Q: The target is a plasmid maintenance system antidote protein from Oscillatoriales, possibly shown as only one domain, and the binder is a small designed protein of 93 residues. How does the starting design sit on it?
Target sequence: MTQPIVNQHQPNFVSPPGETLLETLQEREILVEELAAKMGISKVAIASLISGNTPITPEISLQLEQFLGIPAHFWKNRERHYREFVARSQSQAIAD
Starting binder sequence: PSDKEIDDILYDLPDYLLTRGYNYKRKPPNEEEFEQLVRDFVRQKLKEEGEEEVSEEEVEELLELIKKRAKERRKERRFRLFFLFIPFFLRRR

A: Everything here, the structures and the effects on binding alike, is the output of prediction models; none of it has been measured in a laboratory. In the modelled complex, the binder uses its first helix, the loop after it and its fourth helix. On helix 1, binder Asp8 and Asp12 meet target His73, Tyr11 rests on target Ile70 and Pro71, and Asp15 pairs its negative charge with target Arg78. Leu18 and Thr19 lie beside target Arg78 and His81. In the loop, binder Lys25 forms a salt bridge with target Glu23. On helix 4, binder Arg77 and Arg80 pair with target Glu29 and Glu27, Leu81 covers target Glu23, and Phe82 sits against target Thr20, Ile70 and Phe74. Binder Arg78 lies close to target Arg28, which has the same charge.

Q: Take Thr19Tyr together with Tyr24Ile, one edit at the end of helix 1 and one in the loop. What happens?

A: This variant is predicted to impair binding severely, so the parent sequence stays as it is. In the parent, binder Thr19 rests on target His81, while Tyr24 only grazes target Thr20. With both edits, the model finds no dependable placement for either new side chain. A likely factor is size, since tyrosine is much bulkier than threonine, but the two edits are not separated.

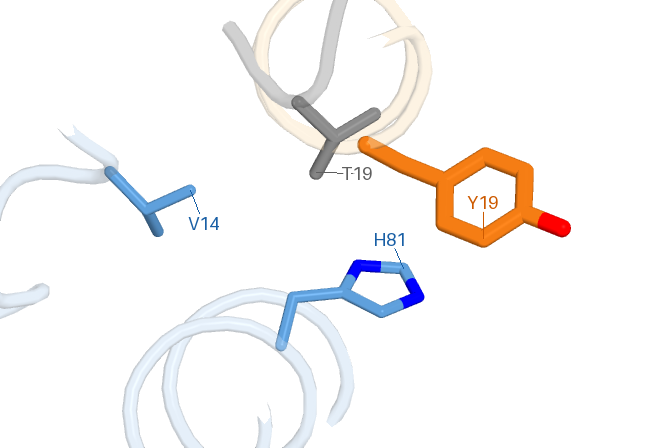
Close-up of Thr19Tyr, with the old side chain gray, the new one orange and target Val14 and His81 blue; the variant is laid onto the earlier design's pose. Throughout, dashed lines are the polar contacts of just the one model drawn; only those that persist from model to model count as bonds in the text.

Q: And Arg77Ser with Leu81Arg, both on helix 4?

A: Binding is predicted to be impaired, though less drastically, and neither edit is kept. Binder Arg77 starts with a salt bridge to target Glu29, and Leu81 lies over target Glu23. In the variant, neither position has a reliably modelled contact. Serine carries no charge, so it cannot replace the salt bridge, which probably contributes. The share due to Arg81 is unknown.

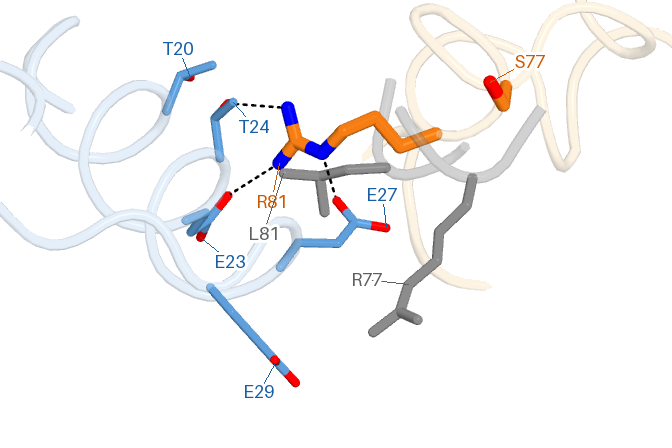
Close-up of Leu81Arg and Arg77Ser, with target Thr20, Glu23, Thr24, Glu27 and Glu29.

Q: What does Asn23Leu do in the loop?

A: It is predicted to impair binding strongly, and the parent sequence is unchanged. Binder Asn23 has no lasting contact with the target at this stage, so no obvious interaction is being removed. Once leucine is there, the model no longer places the interface with confidence. One inference is that a greasy side chain suits this loop position less well than a polar one; the contacts alone do not show why the effect is so large.

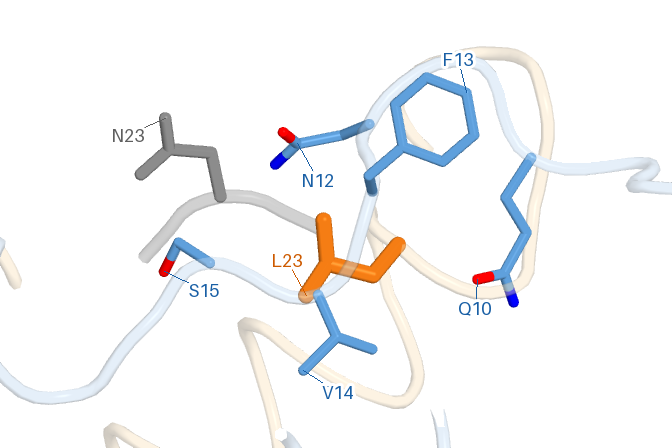
Close-up of Asn23Leu, laid onto the earlier design's pose, with target Gln10, Asn12, Phe13, Val14 and Ser15.

Q: Next, Arg20Thr on helix 1 combined with Leu81Phe on helix 4?

A: The prediction is a large impairment, so both edits are dropped. Binder Arg20 makes no steady contact with the target beforehand, whereas Leu81 covers target Glu23. Neither Thr20 nor Phe81 in the binder gets a trustworthy position. Phenylalanine's larger ring may fit poorly where leucine sat, but the pair cannot show which edit matters more.

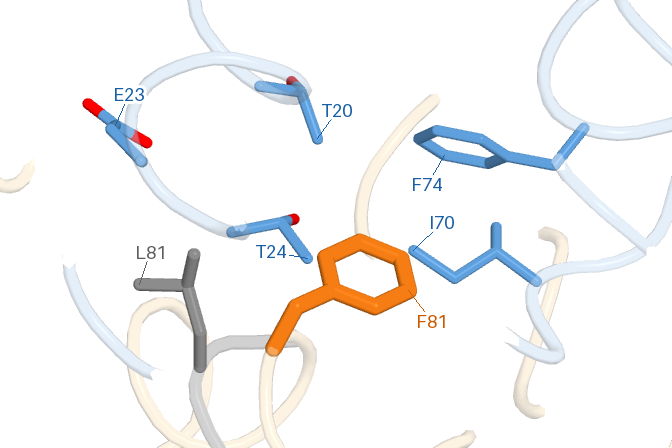
Close-up of Leu81Phe, with target Thr20, Glu23, Thr24, Ile70 and Phe74.

Q: What about Leu81Ile alone?

A: This edit is predicted to improve binding greatly, and Ile81 becomes part of the parent sequence. Locally it looks like a loss: binder Leu81 lay against target Glu23, while Ile81 merely brushes target Thr20. The whole pose shifts, however. Binder Thr19 now hydrogen-bonds to target Arg78 and His81, and binder Asn23 to target Ser15. Binder Asp12 gives up its hydrogen bond to target Asn77, and binder Arg78 loses its backbone hydrogen bond to target Arg28 but also moves away from that like charge. The benefit therefore seems to come from the new pose more than from isoleucine's own contacts.

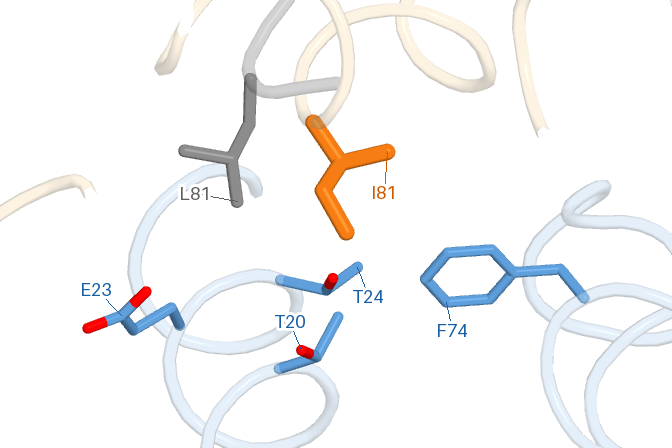
Close-up of Leu81Ile, with target Thr20, Glu23, Thr24 and Phe74.

Q: In that parent, what follows from Arg20Gln plus Asp40Glu, the second on helix 2?

A: Binding is predicted to be much impaired, and the parent sequence stands. Binder Arg20 lightly touches target Val6 and Pro11; Gln20 keeps only the touch on Pro11. Residue 40 reaches no target residue in either form. Elsewhere, binder Asn23 loses hydrogen bonds to target Ser15 and Glu19, and Tyr24 comes off target Glu23, while Phe82 gains contact with target Ile70. The lost loop contacts plausibly outweigh that gain, but this pair does not say which edit disturbs them.

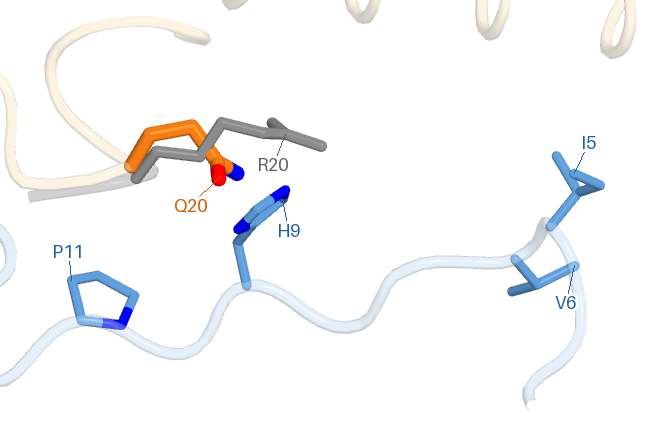
Close-up of Arg20Gln, with target Ile5, Val6, His9 and Pro11.

Q: And the loop pair Tyr24His and Arg26Gln?

A: The variant is predicted to impair binding, and the parent is retained. Binder Tyr24 lies against target Glu23, and His24 hydrogen-bonds to that same residue instead. Binder Arg26 has a salt bridge with target Glu19; Gln26 has no steady contact. Binder Phe82 also picks up target Ile70. The missing positive charge opposite Glu19 is a reasonable explanation, although the histidine edit may contribute too.

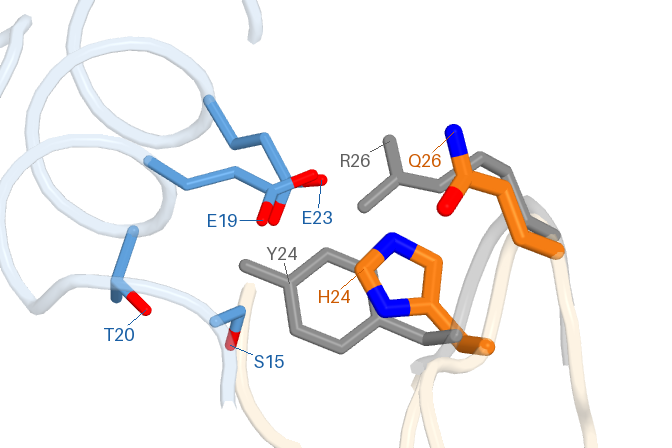
Close-up of Tyr24His and Arg26Gln, with target Ser15, Glu19, Thr20 and Glu23.

Q: What does Glu33Val do on helix 2?

A: A strong impairment is predicted, so Glu33 remains. It has no steady target contact, and Val33 only skims target Ile5, yet the pose moves. Binder Thr19 loses its hydrogen bonds to target Arg78 and His81, and Asn23 loses the one to target Ser15. In return, binder Asp15 lies on target His81, Tyr24 hydrogen-bonds to target Thr20, and Lys25 forms a salt bridge with target Glu19. Contacts are exchanged as well as lost, so they do not fully explain such a large effect.

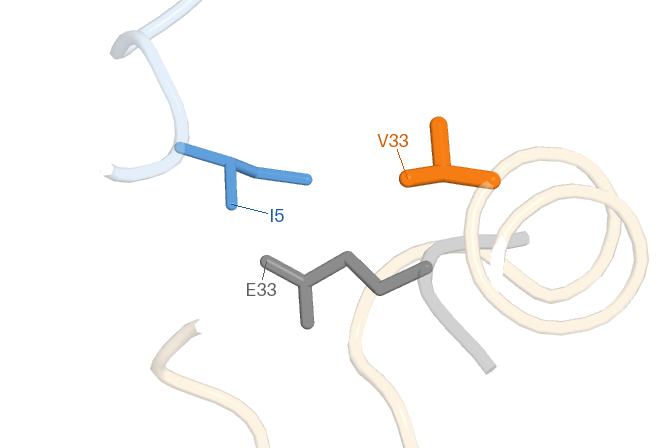
Close-up of Glu33Val, with target Ile5.

Q: How about Arg20Tyr with Tyr22Phe?

A: This pair is predicted to impair binding severely, and the parent sequence is not altered. Before the edits, binder Arg20 grazes target Val6 and Pro11, and Tyr22 grazes target Ser15. Afterwards neither side chain is placed dependably. Tyr22Phe removes a hydroxyl and Arg20Tyr removes a charge, but with such light starting contacts neither change clearly accounts for the result.

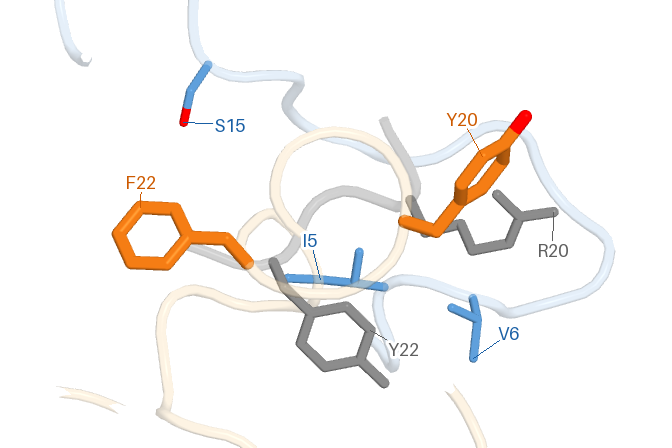
Close-up of Arg20Tyr and Tyr22Phe, laid onto the earlier design's pose, with target Ile5, Val6 and Ser15.

Q: Suppose Arg20Tyr is paired with Leu18Gln instead?

A: Again the prediction is a heavy impairment, and the parent sequence carries on. Binder Leu18 lies along target Arg78, a contact that is not reliably replaced by Gln18. Tyr20 also lacks a confident position. Swapping a nonpolar side chain for a polar one at 18 may weaken the packing there, though Tyr20 could be equally responsible.

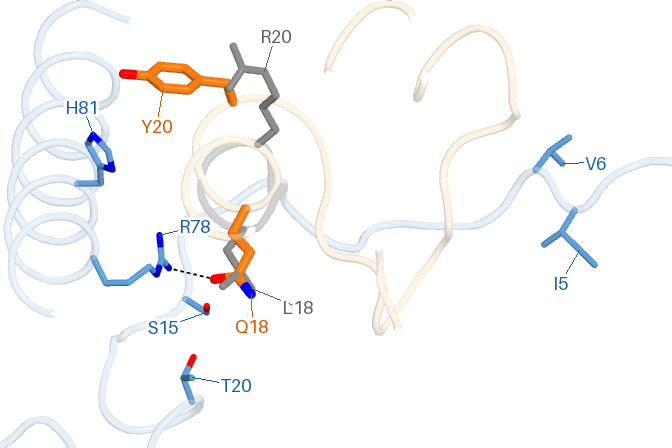
Close-up of Leu18Gln and Arg20Tyr, with target Ile5, Val6, Ser15, Thr20, Arg78 and His81.

Q: What does Asp40Glu do by itself?

A: It is predicted to impair binding, and Asp40 stays. Neither aspartate nor glutamate at 40 touches the target, but binder Asn23 loses its hydrogen bond to target Ser15 and Tyr24 loses its contact with target Glu23. The same losses appear when this edit is joined to Arg20Gln, so Asp40Glu alone is enough to produce them in this parent. How a distant, equally charged residue does so is not visible in the contacts.

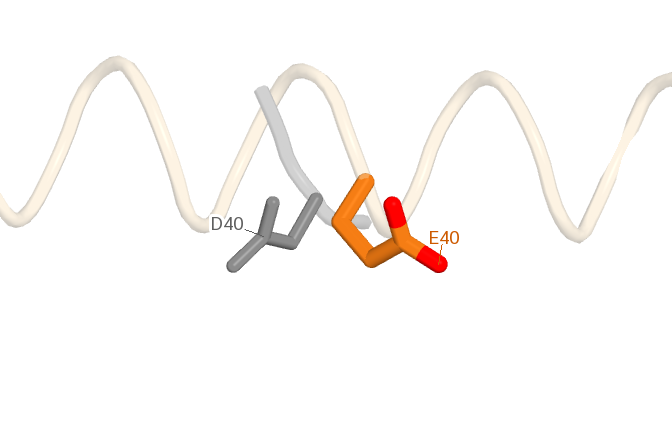
Close-up of Asp40Glu, with no target residue near enough to be drawn.

Q: Now Tyr11Trp and Pro14Met, both on helix 1?

A: Together they are predicted to improve binding, and both enter the parent sequence. Binder Tyr11 already covers target Ile70 and Pro71; Trp11 keeps those and adds target Phe74. Binder Pro14 barely reaches Phe74, whereas Met14 rests on it properly. A backbone hydrogen bond from binder Arg77 to target Arg28 disappears. More nonpolar contact around Phe74 is the probable reason for the gain, and the two edits share the credit.

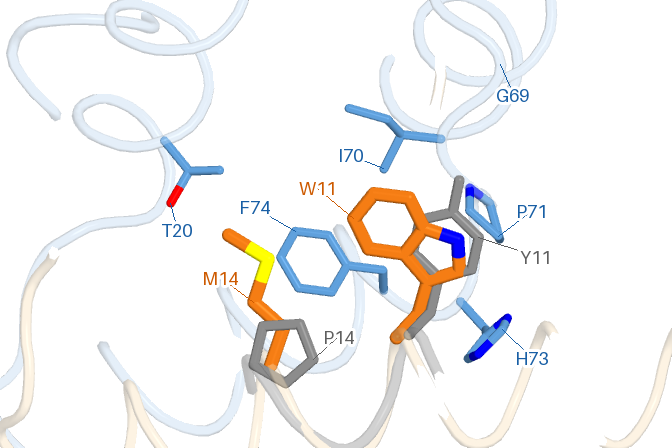
Close-up of Tyr11Trp and Pro14Met, with target Thr20, Gly69, Ile70, Pro71, His73 and Phe74.

Q: What about Leu18Arg in this newer parent?

A: Binding is predicted to be impaired, and Leu18 is kept. That may surprise, because binder Arg18 gains salt bridges with target Glu19 and Glu23, a hydrogen bond to target Thr20 and contact with Thr20, while still touching target Arg78. Binder Arg77 also hydrogen-bonds to the backbone of target Arg28. On contacts alone this should help. The nonpolar character lost beside Arg78 may matter, but the result remains largely unexplained.

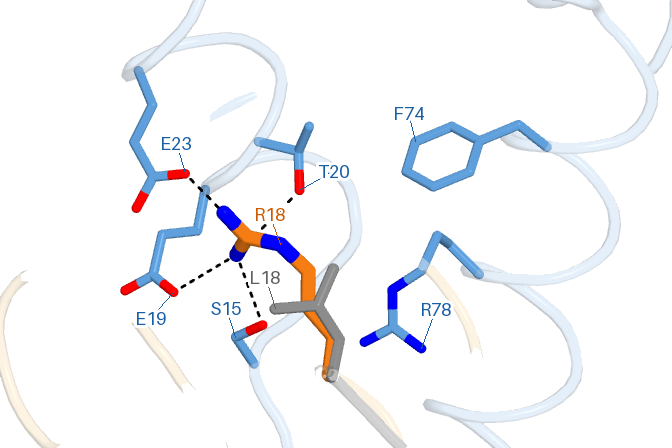
Close-up of Leu18Arg, with target Ser15, Glu19, Thr20, Glu23, Phe74 and Arg78.

Q: And Thr19Ser with Asn23Ser?

A: The pair is predicted to improve binding, so both serines are carried forward. Binder Ser19 keeps everything Thr19 had: hydrogen bonds to target Arg78 and His81, and packing against His81. In the loop, binder Asn23 grazes target Ser15 and Glu19, and Ser23 grazes only Glu19. Serine retains threonine's hydroxyl in a smaller side chain, which fits the preserved bonds, but the contacts do not reveal where the improvement comes from.

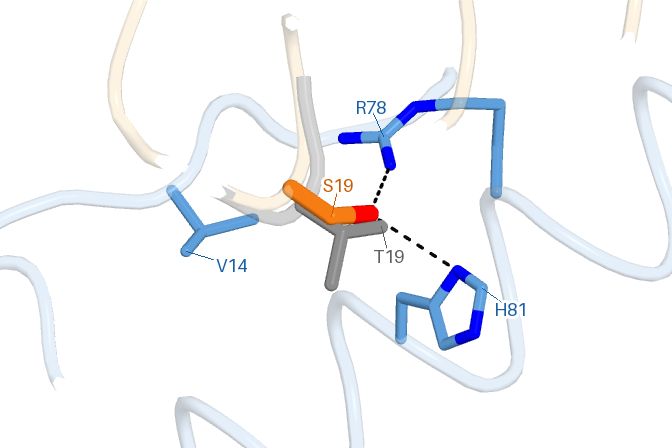
Close-up of Thr19Ser, with target Val14, Arg78 and His81.

Q: What does Arg26Val do?

A: This single edit is predicted to impair binding, and Arg26 stays in the parent sequence. Binder Arg26 lies against target Phe13 and forms a salt bridge with target Glu19. Val26 has no steady contact with either. Valine is uncharged and shorter, so losing the charge pairing is the likely cause, in keeping with the earlier variant that had glutamine here.

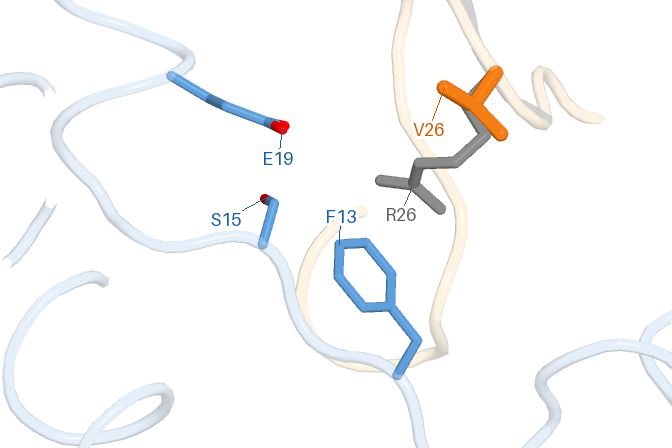
Close-up of Arg26Val, with target Phe13, Ser15 and Glu19.

Q: How do Arg20Gln and Asp40Glu behave in the current parent?

A: They are predicted to leave binding essentially unchanged, and the parent sequence is kept. Binder Gln20 skims target Pro11 just as Arg20 does, and Glu40 now lightly touches target Asn7. The same pair is predicted to be harmful in the earlier parent, so its effect depends on the surrounding sequence. One possible reason is that the Asn23 hydrogen bonds lost there no longer exist here to be lost.

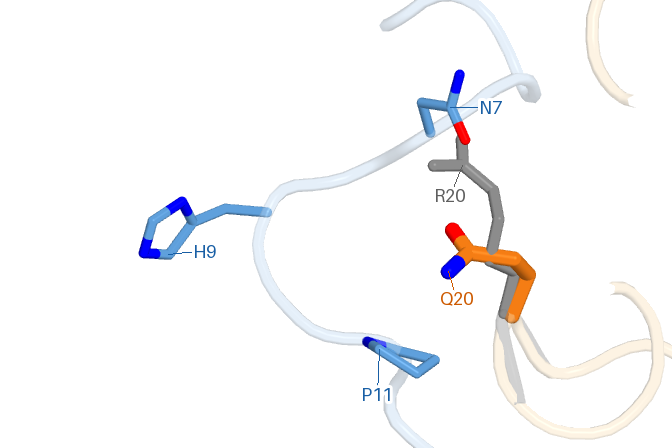
Close-up of Arg20Gln, with target Asn7, His9 and Pro11.

Q: What of Met14Phe with Ser19His on helix 1?

A: This variant is predicted to impair binding strongly, and neither edit is adopted. Binder Phe14 keeps hold of target Phe74 and adds target Thr20. His19 still lies against target His81 but loses Ser19's hydrogen bonds to Arg78 and His81. Binder Asp12 also loses its hydrogen bond to target His73, and Asp15 its contact with target Asn77; a backbone hydrogen bond from binder Arg77 to target Arg28 returns. The lost polar contacts probably dominate, with the bulkier side chain at 19 a plausible source, though Phe14 cannot be cleared.

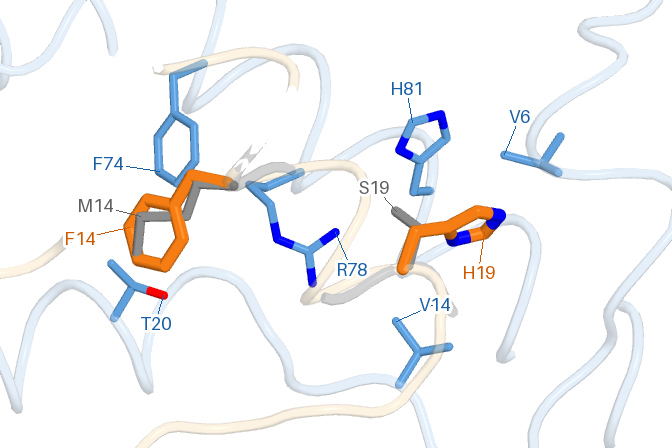
Close-up of Ser19His and Met14Phe, with target Val6, Val14, Thr20, Phe74, Arg78 and His81.

Q: And Arg20Leu alone?

A: No real change in binding is predicted, so the parent sequence remains. Binder Arg20 and Leu20 each do no more than graze target Pro11. With so little contact at stake, it makes sense that exchanging a charged side chain for a nonpolar one matters little here.

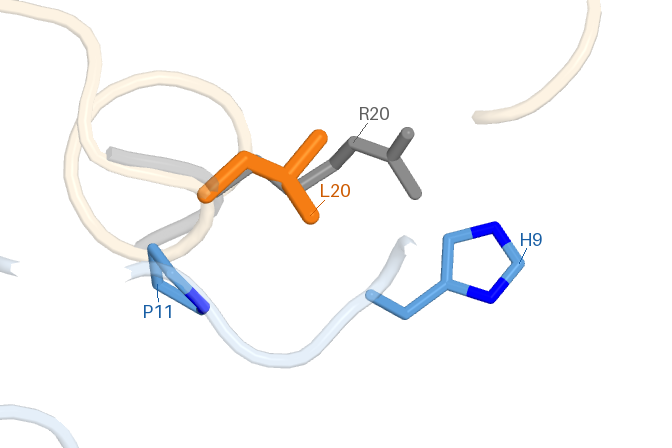
Close-up of Arg20Leu, with target His9 and Pro11.

Q: Which sequence is the overall best, then?

A: It is the parent carrying Leu81Ile, Tyr11Trp, Pro14Met, Thr19Ser and Asn23Ser, and it is predicted to bind far better than the starting design.
Final binder sequence: PSDKEIDDILWDLMDYLLSRGYSYKRKPPNEEEFEQLVRDFVRQKLKEEGEEEVSEEEVEELLELIKKRAKERRKERRFRIFFLFIPFFLRRR

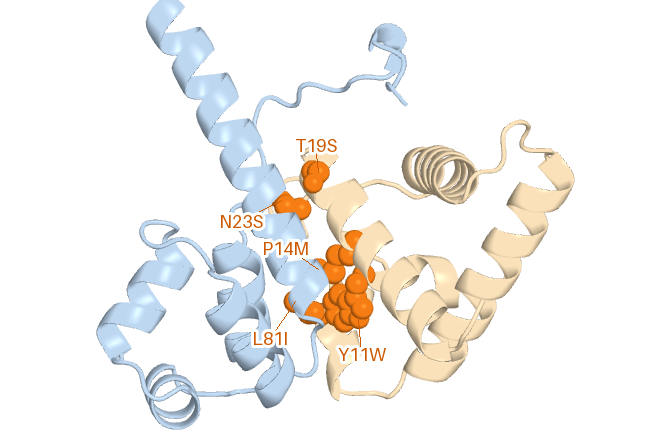
The whole final complex, target pale blue and binder pale orange, with the side chains that differ from the start shown as orange spheres.

Q: What does this target want from a binder?

A: The predictions favor a first helix with two kinds of side chain. Large nonpolar ones at 11 and 14 should cover target Ile70, Pro71 and Phe74; tryptophan and methionine do this, though only as a pair. Acidic residues at 8, 12 and 15 face target His73, Asn77, Arg78 and His81, and are never varied here. Leucine looks best at 18, where arginine alone is unfavorable despite its added contacts. Position 19 appears to want a small hydroxyl side chain for Arg78 and His81; tyrosine and histidine do badly there, but always with a second edit.

In the loop, keep a positive charge at 26 for target Glu19, and avoid leucine at 23, where serine is accepted within a favorable pair. On helix 4, isoleucine is preferred to leucine at 81, while arginine and phenylalanine there are tested only in company. Arg80, paired with target Glu27, is worth keeping, though untested.

Position 20 is tolerant of glutamine and leucine in the final parent. Residues away from the interface still deserve care: Glu33Val is predicted to be costly, and Asp40Glu is harmful in one parent but harmless, alongside Arg20Gln, in a later one.